# Substitutions in a nanobody against an HMA domain-containing protein

The target is an HMA domain-containing protein from the Microgenomates group.

Target sequence: MKTGRAEAEGADAEANSMSEPHIQTVRISGITCGACVRLITRKLSQMEEVDAVVSVDLNGLVHAAVNKTCTEEDFEQALTGTLYTVESIQ

Starting nanobody, numbered sequentially along the chain: QVQLQESGGGLVQAGGSLRLSCAASGSITFPIRDGWYRQAPGKEREFVAAIIQNGRIRYADSVKGRFTISRDNAKNTVYLQMNSLKPEDTAVYYCAVSEFGGRISTYWGQGTQVTVSS

Here is the predicted structure of the unmutated complex.
């Protein structure tokens, strides 16, 4: 927990290895059906940085709860071997 | 809303064991993470263990092999089994539950004192 720091000076790396989750919103191209939604959910959930995939809609918008802010490249790597590509991160 | 009821803290000799429980009540919309954190006097609150939404488990390096986090879904309760306790494990232990309901909300237990004597 690193919200309101009271005495945080040189925090132990072990103590700060996992931050509170926050939402990243990712736009992904190629989503056309429910099977696409399930596959993308599975792929993104495998990322060490992702605690949960909260939603994937048919308009290409993905909400991911992450423990560490990810880059477009990070999300693209998780989708390797699929037809889906990352358009942007909000 | 989620309410968390912690139990299981106390005083124990080094090398001993304790089991912490965190019973959750109320409605959870979309679970993200169940976790345990601790704060020793004069130190920042630190991560101890978590169960992620998809079942994956993470531990801080300082507790790996000694602590085990688990969850009983029927009882909506998260446990932290603490074995081979050391004086440096002395801290107030907090459970935390994060969920998504339009935004992420994190709920905290009251904290339970664990004291490990040498």
């Amino acid at each position: 927990m690193k919200t309101g720091r009271a005495e945080a000076e040189g925090a132990d790396a072990e103590a700060n290895s996992m931050s509170e989750p926050h939402i990243q919103t990712v736009r992904i191209s190629g989503i056309t059906c429910g099977a696409c939604v399930r596959l993308i959910t599975r792929k993104l959930s495998q990322m060490e940085e992702v605690d949960a995939v909260v939603s994937v809609d048919l308009n290409g918008l993905v909400h991911a709860a992450v423990n560490k802010t990810c880059t477009e490249e990070d999300f693209e790597q998780a989708l390797t071997g699929t037809l889906y590509t990352v358009e942007s991160i909000q | 809303q989620v309410q968390l009821q912690e139990s299981g803290g106390g005083l124990v000799q080094a090398g001993g064991s304790l089991r912490l429980s965190c019973a959750a009540s109320g409605s959870i919309t979309f679970p993200i993470r169940d976790g345990w954190y601790r704060q020793a006097p004069g130190k920042e609150r630190e991560f101890v263990a978590a169960i992620i939404q998809n079942g994956r488990i993470r531990y801080a390096d300082s507790v790996k092999g000694r602590f085990t986090i688990s969850r009983d879904n029927a009882k909506n309760t998260v446990y932290l089994q603490m074995n081979s306790l050391k004086p440096e494990d002395t801290a107030v232990y907090y459970c935390a539950v994060s969920e998504f309901g339009g935004r992420i909300s994190t709920y905290w237990g009251q904290g339970t004192q664990v004291t490990v004597s040498s």

All structures and binding outcomes here are computed predictions, and none has been measured.

## The target surface from M18 to I23

If the starting nanobody, our first template, takes Q to I at position 53 and I to T at position 104, is it predicted to lose grip? Yes, its grip loosens. Binder Q53 in CDR2 rests on target A52, and I104 in CDR3 on target P21, H22 and I23. The variant has no reliable pose, and neither substitution can be blamed alone.

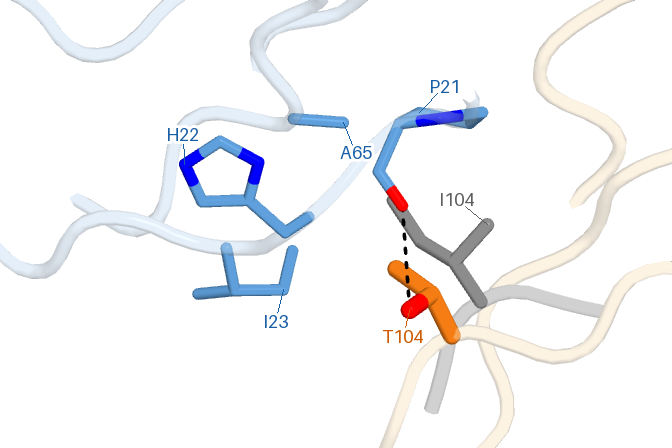
I to T at position 104 near target P21, H22 and I23, with the old side chain gray, the new one orange and target residues blue. In every panel, a dashed line is a polar contact in that particular model; the description keeps to bonds found in a majority of the models.

Does predicted binding survive R to F at position 33 intact? No, it weakens greatly. In CDR1, R33 packs against target M18 and P21, hydrogen-bonds to the S19 backbone and forms a salt bridge with D51. Phenylalanine can supply neither polar link, which may be why no convincing pose emerges.

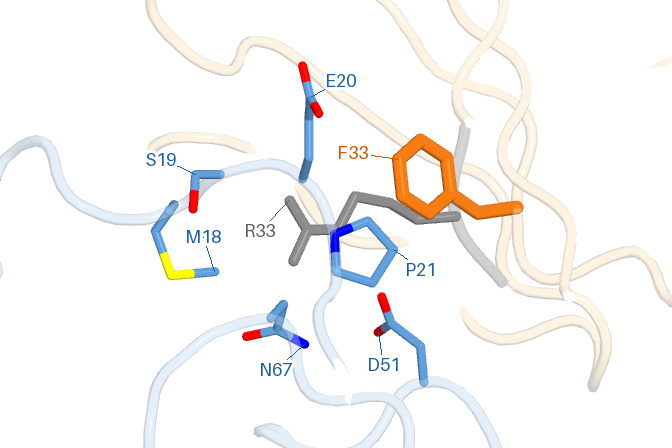
R to F at position 33, near target M18, S19, P21 and D51.

With R to K at position 58 and F to L at position 100, is predicted binding stronger or weaker? Much weaker. R58 in CDR2 lies against target M18, while F100 in CDR3 covers target I23 and V54. Both substitutions look conservative, yet together they leave the pose uncertain, and their effects cannot be separated.

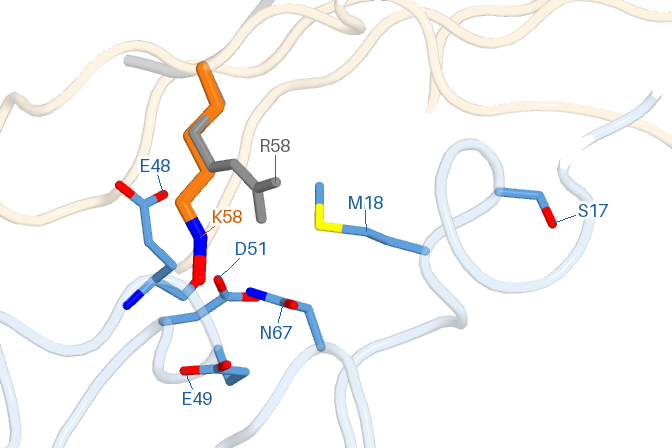
R to K at position 58, near target M18, E48 and D51.

Would you expect I to P at position 104 to give a stronger or weaker binder? Weaker, in the prediction, and with no dependable pose. Proline constrains the backbone and removes its NH, so it may disturb how CDR3 meets target P21, H22 and I23.

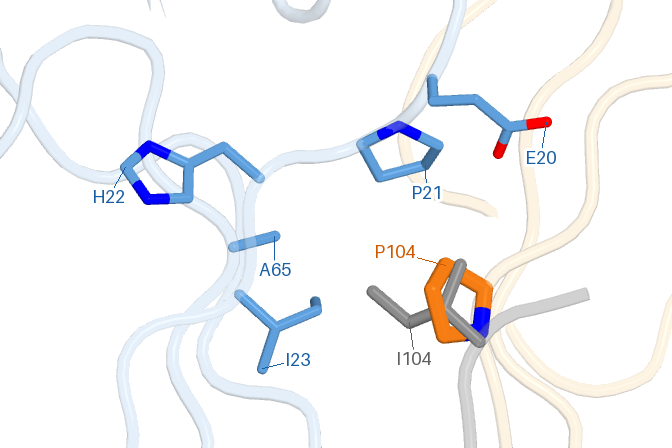
I to P at position 104, near target P21, H22 and I23.

## The target strand from D51 to V54 and its neighbors

Does I to T at position 52 cost the nanobody its predicted grip? No, the grip tightens, and this variant becomes the template. Both side chains pack against target D51, but small, polar threonine is plausibly a better neighbor for a carboxylate. Binder R56 also gains packing and a backbone hydrogen bond at target E48, while binder Q53 leaves target A52.

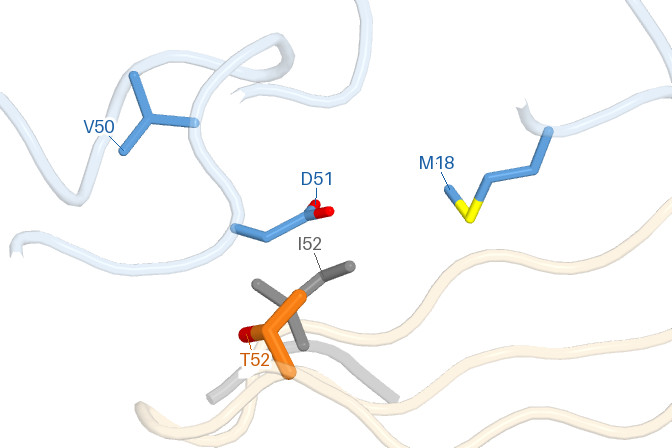
I to T at position 52, near target M18, V50 and D51.

Does modelled binding come through F to V at position 30 intact? Yes, it is about equal, and the template keeps F30. Valine in this CDR1 position still packs on target V54, so a ring seems dispensable here. Binder R56 trades its hydrogen bond to the target's E48 backbone for one to Q46.

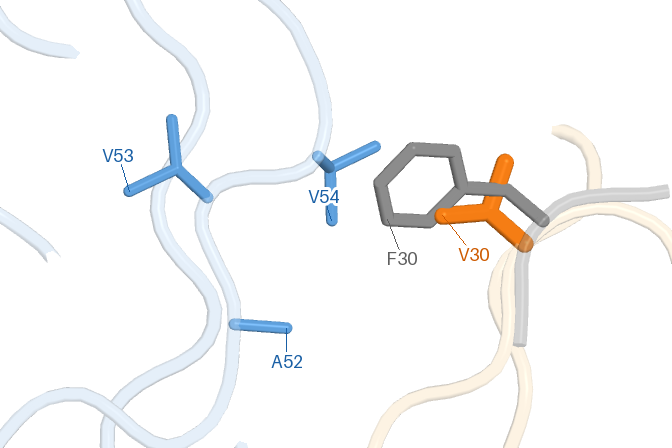
F to V at position 30, near target A52, V53 and V54.

Which word fits predicted binding after I to R at position 32, stronger or weaker? Weaker, by a wide margin. I32 in CDR1 nestles against target P21, A52 and A65. A long, charged side chain probably fits this nonpolar patch poorly, and the model settles on no clear pose.

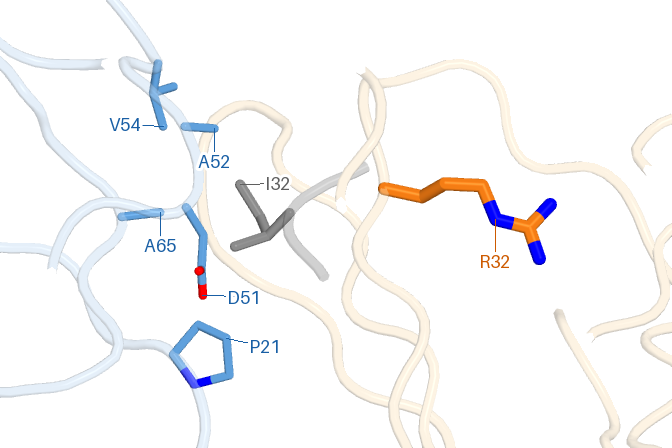
I to R at position 32, near target P21, A52 and A65.

Would you call the variant with I to V at position 104 a stronger or weaker binder? Stronger, as modelled, and it becomes the template. Valine keeps the packing on target P21 and I23 but lets go of H22, and binder R56 shifts a hydrogen bond from the target's E48 backbone to Q46. A smaller branched side chain may fit more comfortably, though the contacts do not explain the gain.

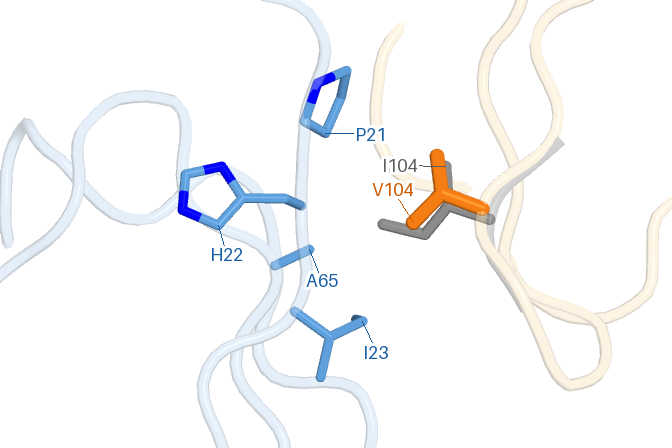
I to V at position 104, near target P21, H22 and I23.

Is F to L at position 30 expected to loosen the grip? Yes, it loosens in the prediction. In this template, F30 lies on target V53 and V54, whereas leucine only grazes V54. Since valine is tolerated in an earlier round, shape probably matters more than size.

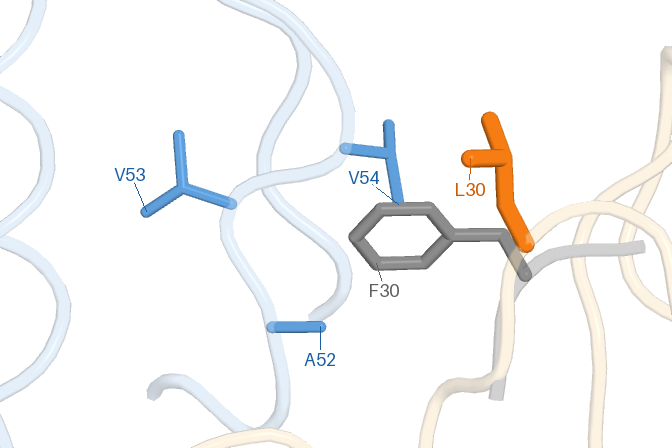
F to L at position 30, near target V53 and V54.

## The region around target D51 and A52

Does predicted binding survive F to L at position 30 together with R to M at position 33? No, it weakens sharply. L30 reaches target V54 but not V53. M33 packs on target M18, P21 and D51, but lacks arginine's S19 hydrogen bond and D51 salt bridge. Binder R58 leaves M18 to pair with D51 instead. The drop exceeds that from L30 alone, suggesting that packing cannot replace the polar links of R33.

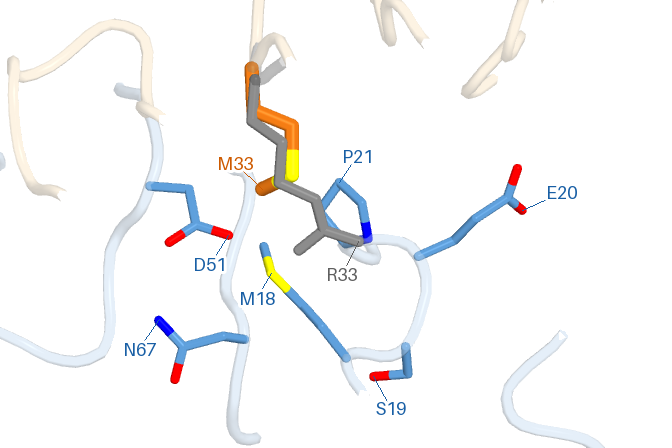
R to M at position 33, near target M18, S19, P21 and D51.

Is modelled binding stronger or weaker with R to D at position 58? Weaker. In this template, R58 packs on target M18 and forms a salt bridge with E14. Aspartate still touches M18, but gives up the bridge and puts a negative charge near target D51, a likely source of repulsion. Binder R56 gains a salt bridge to D51, apparently too little to compensate.

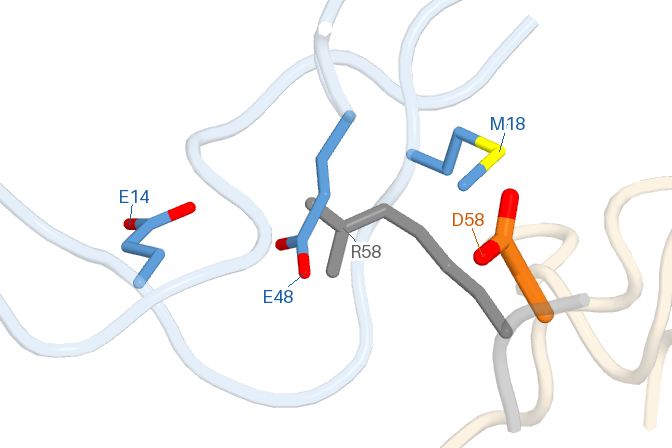
R to D at position 58, near target E14 and M18.

Would you expect a stronger or weaker binder from T to H at position 52? Far weaker, according to the prediction. Histidine keeps the packing on target D51 and even adds a hydrogen bond to it. However, binder F30 loses target V53, R56 loses the Q46 backbone and T106 loses its hydrogen bond to E20. The bulkier ring may push the nanobody out of place.

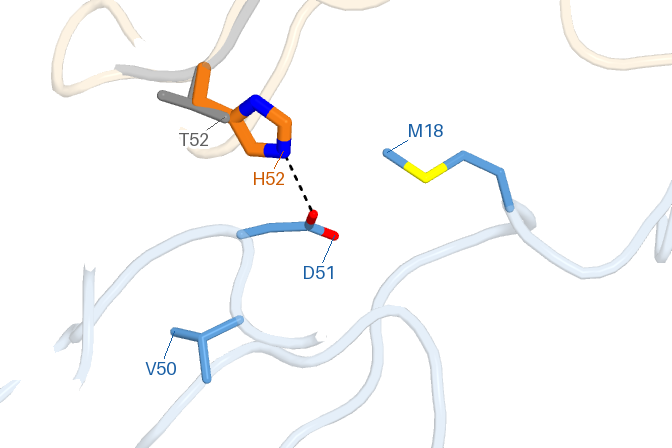
T to H at position 52, near target V50 and D51, with the old binder laid onto the new pose.

With P to G at position 31 and I to L at position 32, is the nanobody predicted to lose grip? Yes, a great deal, and no trustworthy pose remains. Binder P31 only brushes target A52, while I32 packs on target P21 and A65. Glycine could make CDR1 too flexible, or leucine's different branching could spoil the fit; this round cannot tell which.

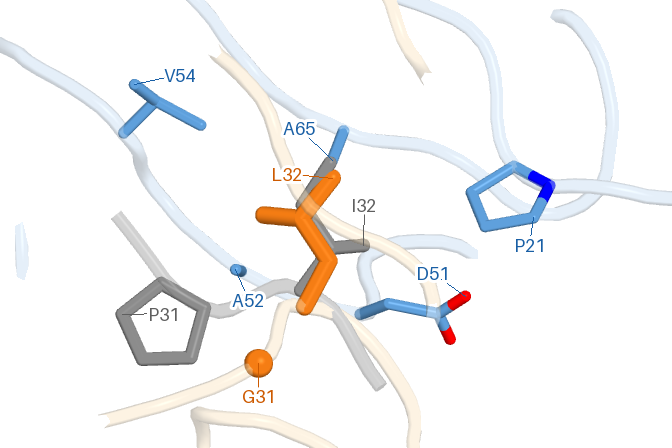
P to G at position 31 and I to L at position 32, near target P21, A52 and A65.

Does T to L at position 52 leave predicted binding intact? No, it weakens. Leucine still packs on target D51, but binder N54 loses its hydrogen bond to the target's S45 backbone. The binder's F30 and T106 again part from target V53 and E20, although W108 gains packing on E20. Like isoleucine and histidine, leucine may be too large here.

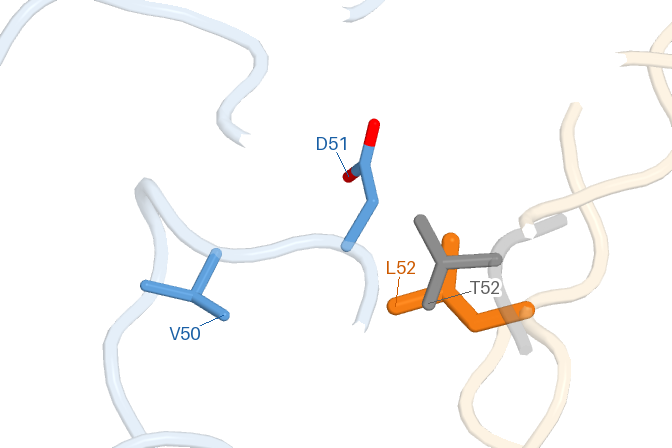
T to L at position 52, near target V50 and D51.

Stronger or weaker: what is predicted for T to V at position 52 with R to D at position 58? Weaker. Valine packs on target D51 as threonine does, while D58 again loses the salt bridge to target E14 and sits near the like charge of D51. Because D58 alone is also unfavorable, this round cannot show whether threonine's hydroxyl matters.

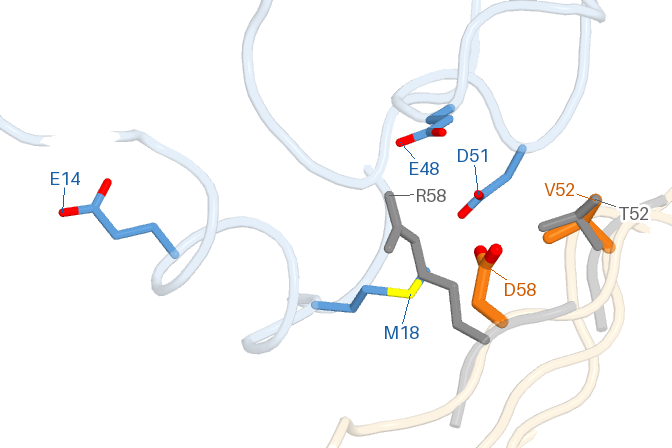
T to V at position 52 and R to D at position 58, near target E14, M18 and D51.

## The nonpolar patch at target P21, I23, V54 and A65

Would you call the result of N to Y at position 54 and F to D at position 100 a stronger or weaker binder? Much weaker in the model, with no credible pose. Binder N54 hydrogen-bonds to the target's S45 backbone, and F100 covers target I23 and V54. Tyrosine may be too bulky for the first role and aspartate too polar for the second, but neither is tested alone.

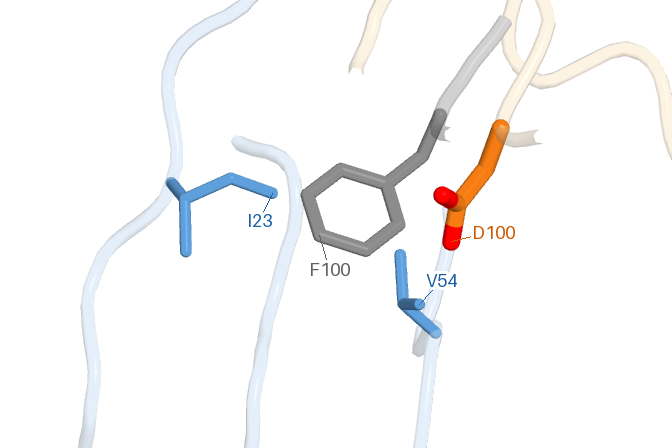
F to D at position 100, near target I23 and V54, with the variant laid onto the earlier design's pose.

Would V to Q at position 104 loosen the predicted grip? Yes, it would. Glutamine still packs on target P21 and I23, but its polar amide probably suits these nonpolar partners less well than valine does. Binder F30 also slips off target V53.

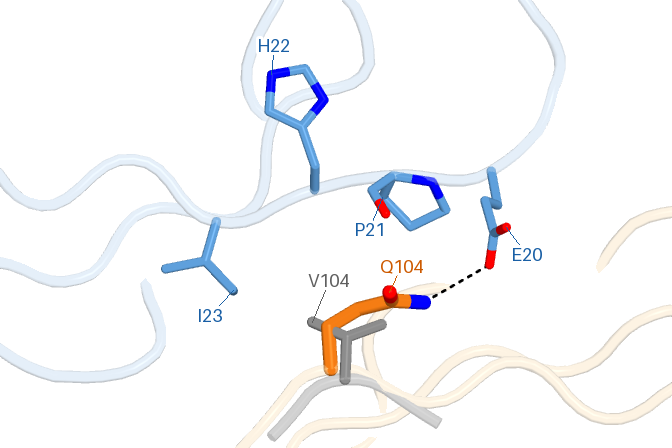
V to Q at position 104, near target P21 and I23.

Does computed binding survive T to G at position 29 and F to Y at position 100 intact? Yes, and it improves, so both substitutions enter the template. Position 29 in CDR1 has no lasting target contact before or after, and Y100 covers target I23 and V54 just as F100 does. The contacts do not explain the gain, and neither substitution can take sole credit.

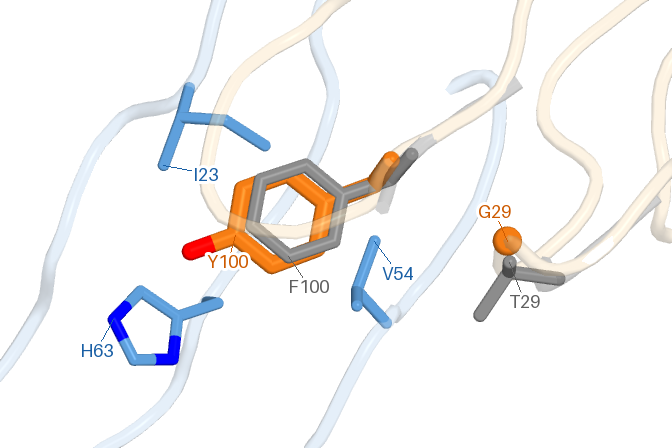
T to G at position 29 and F to Y at position 100, with target I23, V54 and H63.

Is predicted binding stronger or weaker after I to T at position 32? Far weaker. Threonine touches target A52 and A65 but loses P21. Elsewhere, binder F30, A50 and T106 lose their contacts with target V53, M18 and E20, respectively. The smaller, polar side chain probably fills the site poorly and lets the interface shift.

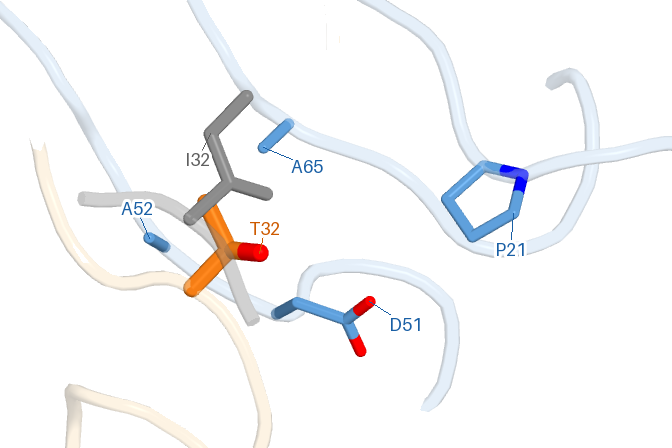
I to T at position 32, near target P21, A52 and A65.

## The whole interface

The best design carries T to G at position 29, I to T at position 52, F to Y at position 100 and I to V at position 104. It is predicted to bind far better than the starting nanobody, with moderate confidence in the modelled interface.

Final sequence: QVQLQESGGGLVQAGGSLRLSCAASGSIGFPIRDGWYRQAPGKEREFVAAITQNGRIRYADSVKGRFTISRDNAKNTVYLQMNSLKPEDTAVYYCAVSEYGGRVSTYWGQGTQVTVSS

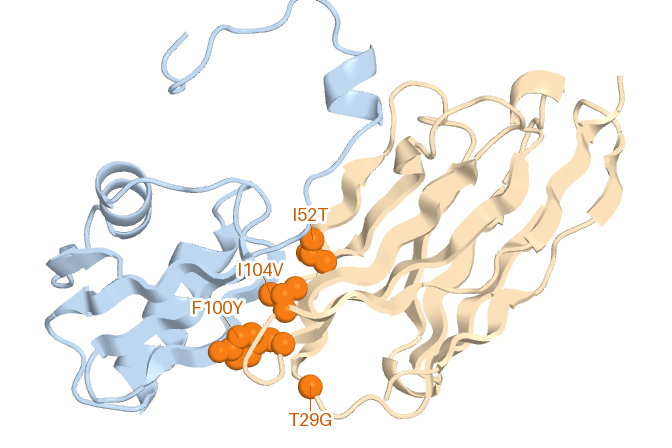
The final complex, with the target pale blue, the binder pale orange and side chains that differ from the start as orange spheres.

The predictions favor a binder that covers the target's nonpolar patch with closely fitting side chains: isoleucine at 32 against P21 and A65, valine at 104 against P21 and I23, and phenylalanine at 30 against V53 and V54, where valine also serves in an earlier template. An aromatic ring at 100 covers I23 and V54, though that position is never varied alone.

Around target D51, they favor arginine at 33 for its salt bridge and S19 backbone hydrogen bond, a compact threonine at 52, and arginine at 58 against M18. Binder N54 and R56 hydrogen-bond to the target backbone between S45 and V50, although neither is tested separately.

The predictions argue against replacing I32 or R33, larger side chains at 52, leucine at 30, proline or glutamine at 104, and a negative charge at 58.